Client: A small serine, set on a helix among bulkier neighbours, marks the middle of our site on an RNA polymerase sigma-70 region 2 domain-containing protein from unclassified Nocardioides.

The target is: MSTVDASRGAKPDADLLLCLAETAPGPDRVRLERQVVRLHKMMARDIARCYVPLGVEQGRATRLALAALLRAVRTYDHSIRLDFERYATSLIQLELSRSLQSR

The starting antibody Fv is: VH: EVQLVESGGGLVQPGGSLRLSCAASGFTIIIFGMHWVRQAPGKGLEWVAGIDLYYGTTYYADSVKGRFTISADTSKNTAYLQMNSLRAEDTAVYYCARSDSWAIPDLPYWGQGTLVTVSS VL: DIQMTQSPSSLSASVGDRVTITCRASQDIGKVYAWYQQKPGKAPKLLISWITRFQSGVPSRFSGSGSGTDFTLTISSLQPEDFATYYCQQSYDYPLTFGQGTKVEIK

Predicted structure:
């Protein structure tokens, strides 16, 4: 019986940081949002890497994943009752999957 | 285009075993969620099992836990459902389905289903 | 496990009617749900999900709403091809669970 959660070591709670960003003045909000992006860049790149063998050029795959991560930060709705990593992973995967389906 | 083709259904006696296959084409299964959903004759949908191949995590409905095993062979781009200790109530059409995300597993792609009948 | 309870279990309506199907989750699932259509002898078809909003090729007469525990699927003007069984599904937590289905019959 395995509980494999995304516990990859201690890091700031993205949900808390984005909650703080929601009420912060403009410059502080941007700083907090960028911190969340920075903490998850490697996750986004790891997901993107899985799509390169499927025919997405590596630079494009990385750019699409990072764009989706930024969109996840800006659209995260605390009422969805998912943690940020679960939400962001879904948006990154959706964006990359769409790139494989387009012609 | 995405296609899922189930096979391996048939008639089996209670207590028997059967292995279902889901051959995927138009995508590689390693980065998607693969699921089995069943529907007993005249009944509703019941999710049975799912696998997140990226993290290697498997999930089961309580009704099949300990009896069924979901797996995949990425070299064959095929998911499997090993069904052991079969019971009459396992009689159903078994669908293979794919989610675009293991994190929010909506099921936009389905196969046509394979019938499993468990009777003496 | 999260139970999904659909209402009604069946309904009859005429072409052009507005049809509403409801689904209740046994706990707050936010907006993490989906709606499926299944015609006799066919696999289910995803109509609406929160993450993708609408699937390609789904008519605009279908809409979904709700958050928390109560959700609705609305067909604004029922067409003959909408005769089917509809299922809600929560994608919030494993095990994934479906409602018991709503059969829509055309008068």
């Amino acid at each position: 019986m395995s509980t494999v959660d995304a516990s990859r070591g201690a890091k700031p709670d993205a949900d808390l940081l984005l909650c703080l960003a929601e009420t912060a003045p403009g410059p502080d909000r941007v700083r907090l949002e960028r911190q969340v992006v920075r903490l998850h860049k490697m996750m986004a790149r790891d997901i993107a890497r899985c799509y390169v063998p499927l025919g997405v050029e590596q630079g494009r795959a990385t750019r699409l994943a990072l764009a989706a991560l930024l969109r996840a930060v800006r659209t995260y709705d605390h009422s969805i009752r998912l943690d940020f990593e679960r939400y962001a992973t879904s948006l990154i995967q959706l964006e990359l999957s769409r790139s494989l389906q387009s012609r | 285009e995405v296609q899922l083709v189930e096979s391996g259904g048939g008639l089996v006696q209670p207590g028997g075993s059967l292995r279902l296959s889901c051959a995927a084409s138009g995508f590689t299964i390693i980065i998607f969620g693969m699921h089995w959903v069943r529907q007993a004759p005249g009944k509703g949908l019941e999710w049975v099992a799912g696998i997140d191949l990226y993290y290697g995590t498997t999930y089961y409905a309580d009704s099949v836990k300990g009896r069924f095993t979901i797996s995949a062979d990425t070299s064959k781009n095929t998911a499997y459902l090993q069904m052991n200790s079969l019971r009459a109530e396992d009689t159903a059409v078994y669908y293979c389905a794919r989610s675009d995300s293991w994190a929010i597993p909506d099921l936009p792609y389905w196969g046509q289903g394979t019938l499993v009948t468990v009777s003496s | 496990d999260i139970q999904m309870t659909q209402s009604p279990s069946s309904l009859s309506a005429s072409v052009g009617d507005r049809v509403t199907i409801t689904c209740r989750a046994s706990q707050d699932i936010g907006k993490v749900y989906a709606w499926y259509q299944q015609k006799p002898g066919k696999a289910p078809k995803l109509l609406i999900s929160w993450i993708t909003r609408f699937q390609s090729g789904v008519p605009s007469r279908f809409s979904g709403s709700g958050s928390g525990t109560d959700f609705t699927l609305t067909i604004s003007s029922l067409q003959p091809e909408d005769f089917a069984t509809y299922y809600c599904q929560q994608s919030y937590d494993y095990p994934l669970t479906f409602g018991q289905g709503t059969k829509v019959e055309i008068k």

Consultant: That serine is target S90. Numbering runs sequentially along each chain, and I call antibody residues heavy or light. Every structure and outcome here is computed, and none is measured.

Client: Heavy I31, in CDR-H1, rests against target C50, Y51 and L54. I claim the I31L mutant is a better binder. Agree or disagree?

Consultant: Disagree; predicted binding is about equal. Leucine touches the same three residues, so this patch seems to accept either hydrophobic shape. The starting Fv remains our working design.

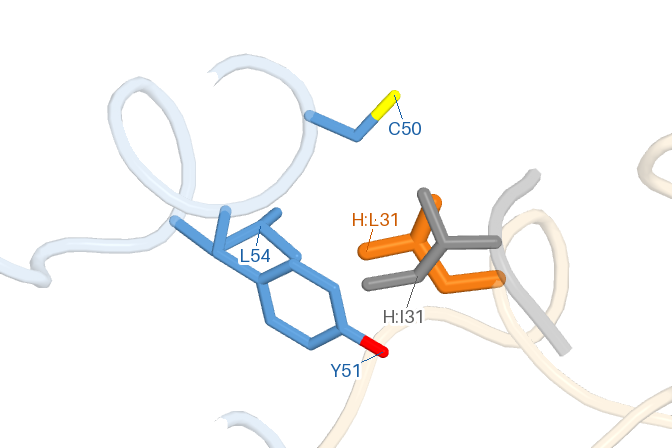
Heavy I31L beside target C50, Y51 and L54, with the old side chain gray, the new one orange and target residues blue. Dashes in these pictures mark polar contacts in a single prediction; the discussion ignores those that don't recur across predictions.

Client: Heavy T28 touches target L54, while heavy T57 in CDR-H2 has no steady partner. How do T28N and T57D together alter recognition?

Consultant: Predicted recognition worsens, and no reliable pose emerges. The more polar asparagine may suit target L54 poorly, but the added negative charge could equally be responsible.

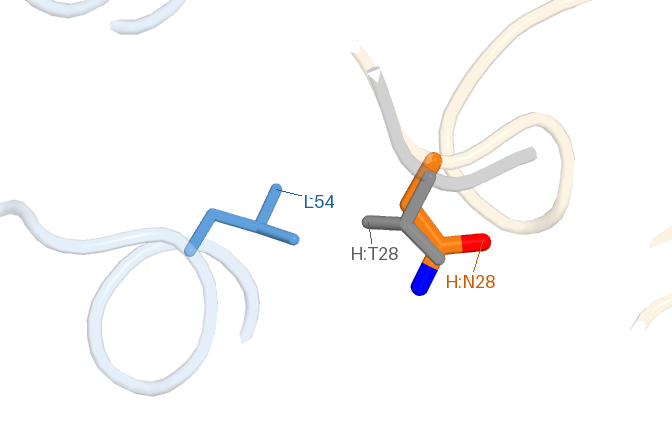
Heavy T28N with target L54.

Client: Heavy Y54 lies against target C50, and heavy S101 in CDR-H3 hydrogen-bonds to target S90 and Q93. Do Y54F and S101N make a better binder?

Consultant: No, a worse one is predicted, and its placement is uncertain. One swap removes a hydroxyl and the other enlarges a residue close to the helix. Crowding is plausible, though the pair leaves the cause open.

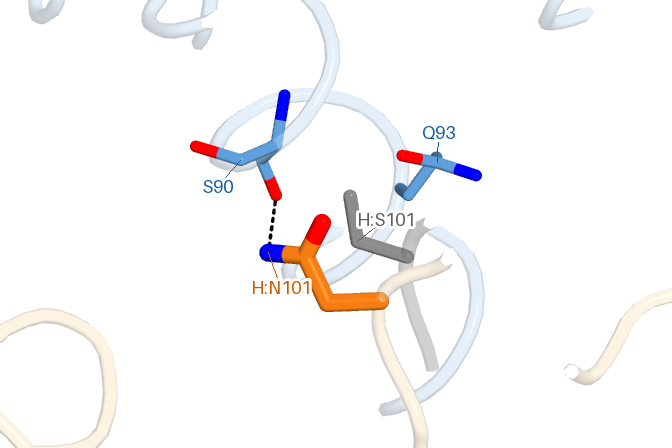
Heavy S101N with target S90 and Q93.

Client: Light Y92, in CDR-L3, contacts target R81 and L82, and hydrogen-bonds to the R81 backbone and, through its own backbone, to target R86. Should the Y92N mutant bind worse than the working design?

Consultant: Yes, it is expected to bind worse. There is no dependable pose to inspect, but asparagine may be too short to reach that target loop.

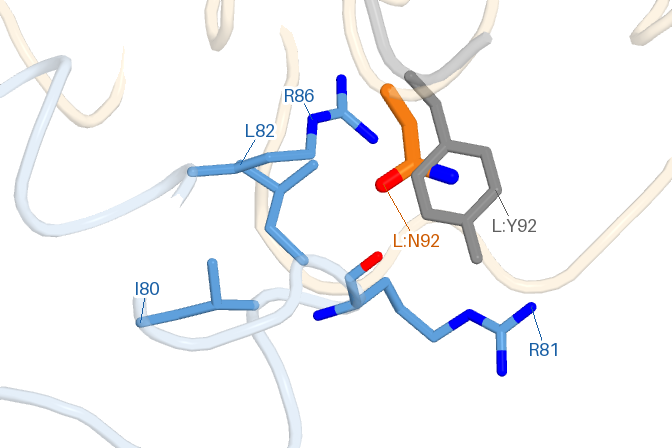
Light Y92N with target I80, R81, L82 and R86.

Client: True or false: heavy S101R alone, replacing the serine that bonds to target S90 and Q93, boosts affinity.

Consultant: False; predicted affinity goes down, with no convincing docked arrangement. A long, charged side chain probably cannot fit where serine sits against the helix.

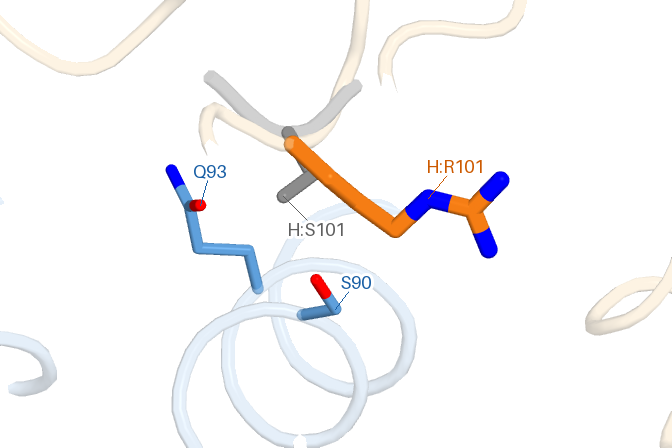
Heavy S101R with target S90 and Q93.

Client: Light W50, in CDR-L2, leans on target I80 and Y87. How does the W50L mutant fare?

Consultant: It fares better in the prediction and becomes the working design. Leucine keeps both contacts. Elsewhere, light K31 gains a hydrogen bond to target S79 and heavy A103 meets target S90, although two hydrogen bonds to S90 disappear. A smaller hydrophobic group may let the neighbouring loops settle closer.

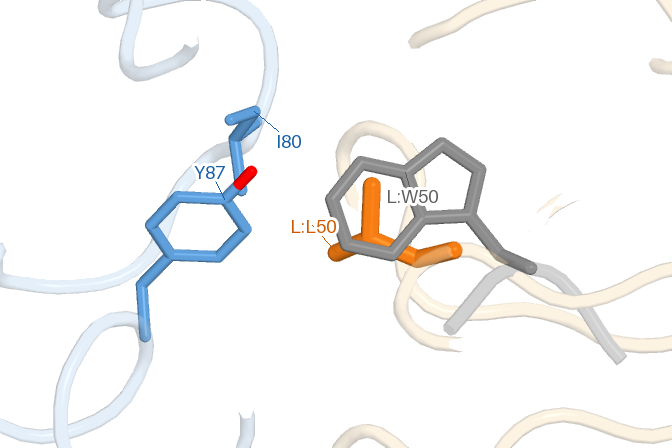
Light W50L with target I80 and Y87.

Client: Heavy A103 now touches target R86, T89 and S90, its backbone bonding to R86. I claim A103N improves on the working design. Agree?

Consultant: I disagree; modelled binding is about equal, so alanine stays. Asparagine holds on to target R86 but leaves T89 and S90, while heavy S101 regains its bond to S90. Those changes may cancel.

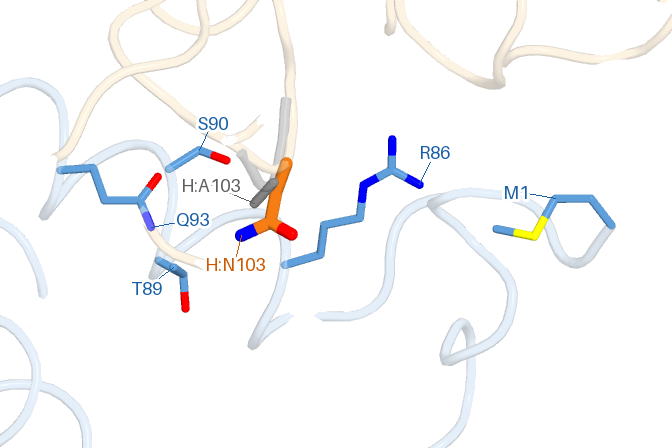
Heavy A103N with target R86, T89, S90 and Q93.

Client: Light Y92 still lies against target R81 and L82, with a backbone bond to target R86. How does Y92R alter recognition?

Consultant: Predicted recognition improves, and the swap joins light W50L in the working design. Arginine gives up the ring's packing, keeps the bond to target R86 and hydrogen-bonds to the target R81 backbone. Given the asparagine result, this position seems to favor a long side chain that can donate a hydrogen bond.

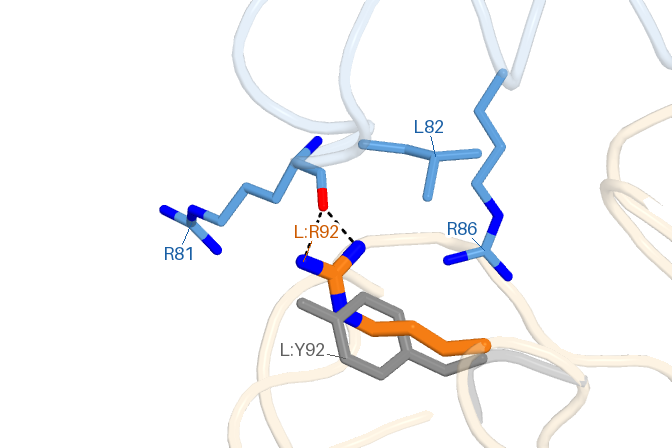
Light Y92R with target R81, L82 and R86.

Client: Heavy D100, in CDR-H3, sits against target L94 and S97. Does D100I make a better binder?

Consultant: No, it is predicted to be much the same, and is not kept. Isoleucine only grazes target S90, Q93 and L94. Heavy I31 gains a backbone bond to target Q93, but CDR-H1 loses contacts with target L54 and S97, perhaps an even trade.

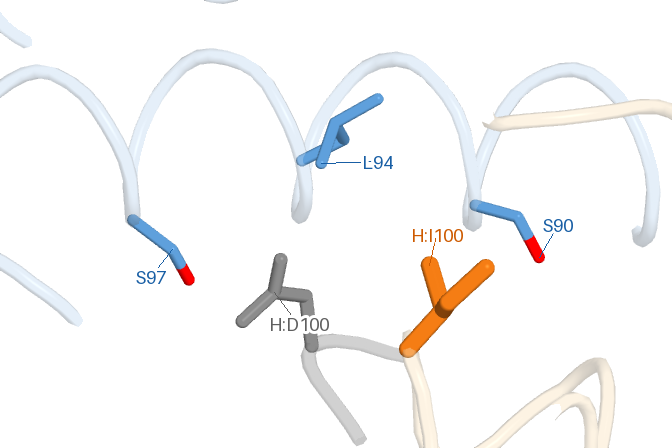
Heavy D100I with target S90, L94 and S97.

Client: Light L96, in CDR-L3, makes no lasting contact with the target. We are deciding what to keep, so should L96V bind worse?

Consultant: Yes, far worse by prediction, so leucine stays. Valine has no steady target contact either, yet the heavy chain loses packing against target L54, L94 and S97 while gaining other contacts. That does not readily explain so large a drop. This position usually lies where heavy and light meet, so shortening it may disturb support for the loops.

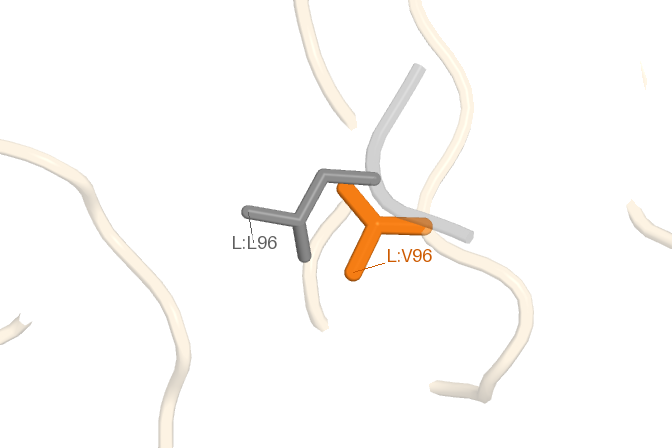
Light L96V, with no target residue near enough to draw.

Client: Heavy F32 in CDR-H1 touches target S97, and heavy D100 touches target L94 and S97. True or false: F32Y with D100I boosts affinity.

Consultant: True, computed affinity goes up, and both swaps enter the working design. Tyrosine hydrogen-bonds to target Y51 and S97 and rests against Y51, while isoleucine just brushes target Q93 and L94. Since D100I alone changes little, the gain probably comes from the new hydroxyl bridging two target residues, though it may need isoleucine alongside.

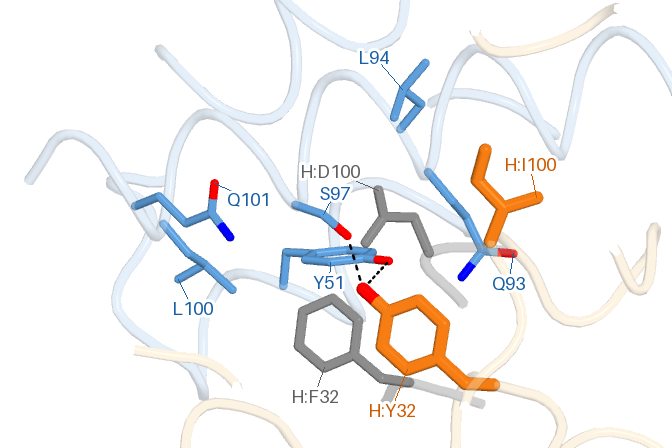
Heavy F32Y and D100I with target Y51, Q93, L94 and S97.

Client: Heavy A103 contacts target R86 and T89, still bonding to R86 through its backbone. Briefly, how does A103T fare?

Consultant: It fares far worse in the prediction. Threonine contacts target E85 and R86 and adds a bond to the R86 backbone, but the pose shifts. Heavy I31 loses its bond to target Q93, and light L50 leaves target I80. Asparagine is tolerated here, so I suspect threonine's branching next to the backbone more than its size.

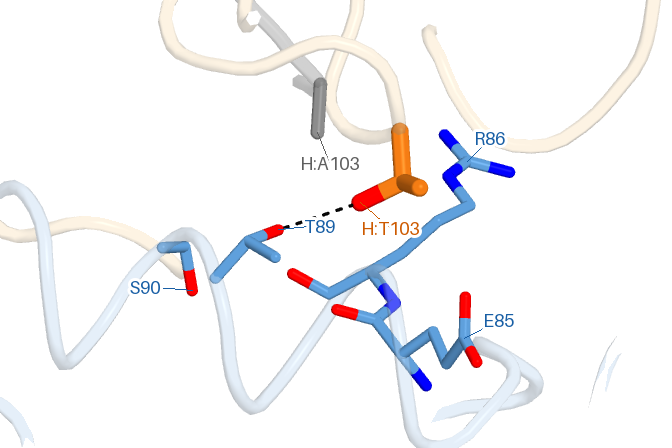
Heavy A103T with target E85, R86, T89 and S90.

Client: Heavy S101 bonds to target S90 and touches Q93; heavy I104 lies against target L82 and S90. I claim S101W with I104Q binds better. Agree or disagree?

Consultant: Disagree; predicted binding is far worse. The antibody adopts a different pose, with tryptophan against target I47, C50 and Y51 and bonded to Q93, and glutamine bonded to target T89 and the R86 backbone. Bulk at heavy 101 may displace the loop, consistent with the arginine mutant, but glutamine could share the blame.

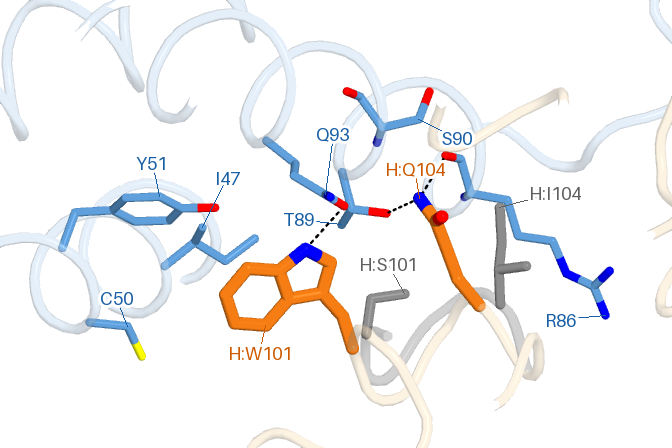
Heavy S101W and I104Q, with the old binder laid onto the new pose, near target I47, C50, Y51, R86, T89, S90 and Q93.

Client: Heavy T28 meets target L54, and heavy I104 meets target L82 and S90. How do T28S and I104T alter recognition?

Consultant: Predicted recognition is essentially unchanged, and neither is kept. Serine still reaches target L54. Threonine leaves target L82 but hydrogen-bonds to S90, which may compensate.

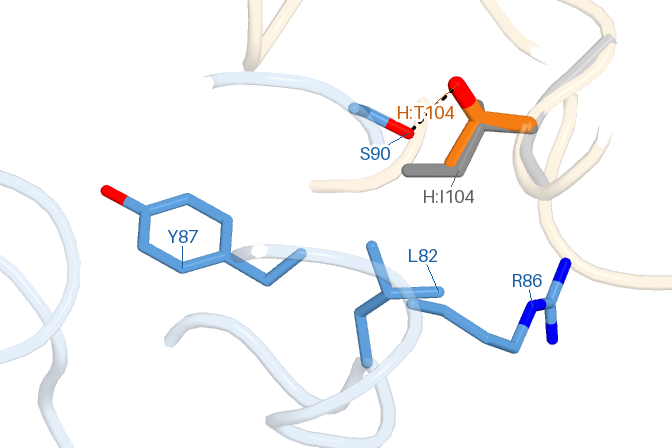
Heavy I104T, from the paired mutant, with target L82, R86, Y87 and S90.

Client: Does heavy I104T alone, replacing that same isoleucine against target L82 and S90, make a better binder?

Consultant: No, it is predicted to be about the same, so isoleucine stays. Threonine again bonds to target S90, and in both mutants light R53 loses its bond to target T75 and light F54 its contact with target R71. The match suggests heavy T28S matters little.

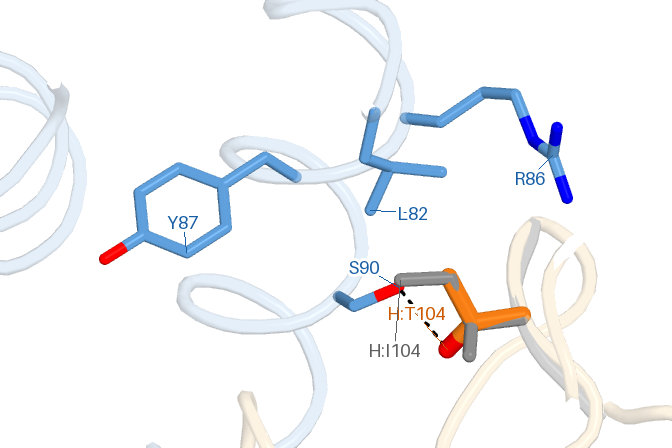
Heavy I104T with target L82, R86, Y87 and S90.

Client: Which design comes out best overall?

Consultant: The one carrying light W50L and Y92R with heavy F32Y and D100I. It is predicted to bind far better than the start, with a confidently modelled interface.

Its sequence is: VH: EVQLVESGGGLVQPGGSLRLSCAASGFTIIIYGMHWVRQAPGKGLEWVAGIDLYYGTTYYADSVKGRFTISADTSKNTAYLQMNSLRAEDTAVYYCARSISWAIPDLPYWGQGTLVTVSS VL: DIQMTQSPSSLSASVGDRVTITCRASQDIGKVYAWYQQKPGKAPKLLISLITRFQSGVPSRFSGSGSGTDFTLTISSLQPEDFATYYCQQSRDYPLTFGQGTKVEIK

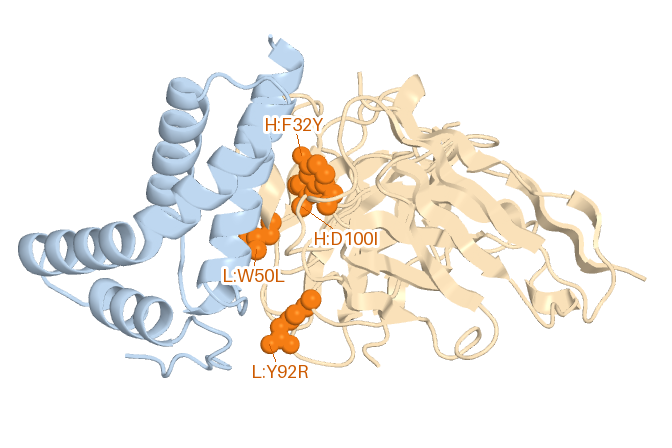
The whole final complex, target pale blue and binder pale orange, with side chains that differ from the start as orange spheres.

Client: What does this target want from a binder?

Consultant: The predictions favor CDR-H3 lying close along the target helix from R86 to Q93. That means a small serine at heavy 101, heavy W102 against target I47, T89 and Q93, alanine or asparagine at heavy 103, and isoleucine or threonine at heavy 104.

On one flank, they favor a hydrophobic heavy 31 against target C50 and Y51, and tyrosine at heavy 32, alongside heavy I100, bridging target Y51 and S97. On the other, they favor a compact hydrophobic light 50 against target I80 and Y87, and a long hydrogen-bond donor at light 92 reaching the target R81 backbone.

They argue against bulk at heavy 101, threonine at heavy 103, asparagine at light 92, and shortening light L96, even though it has no steady contact with the target.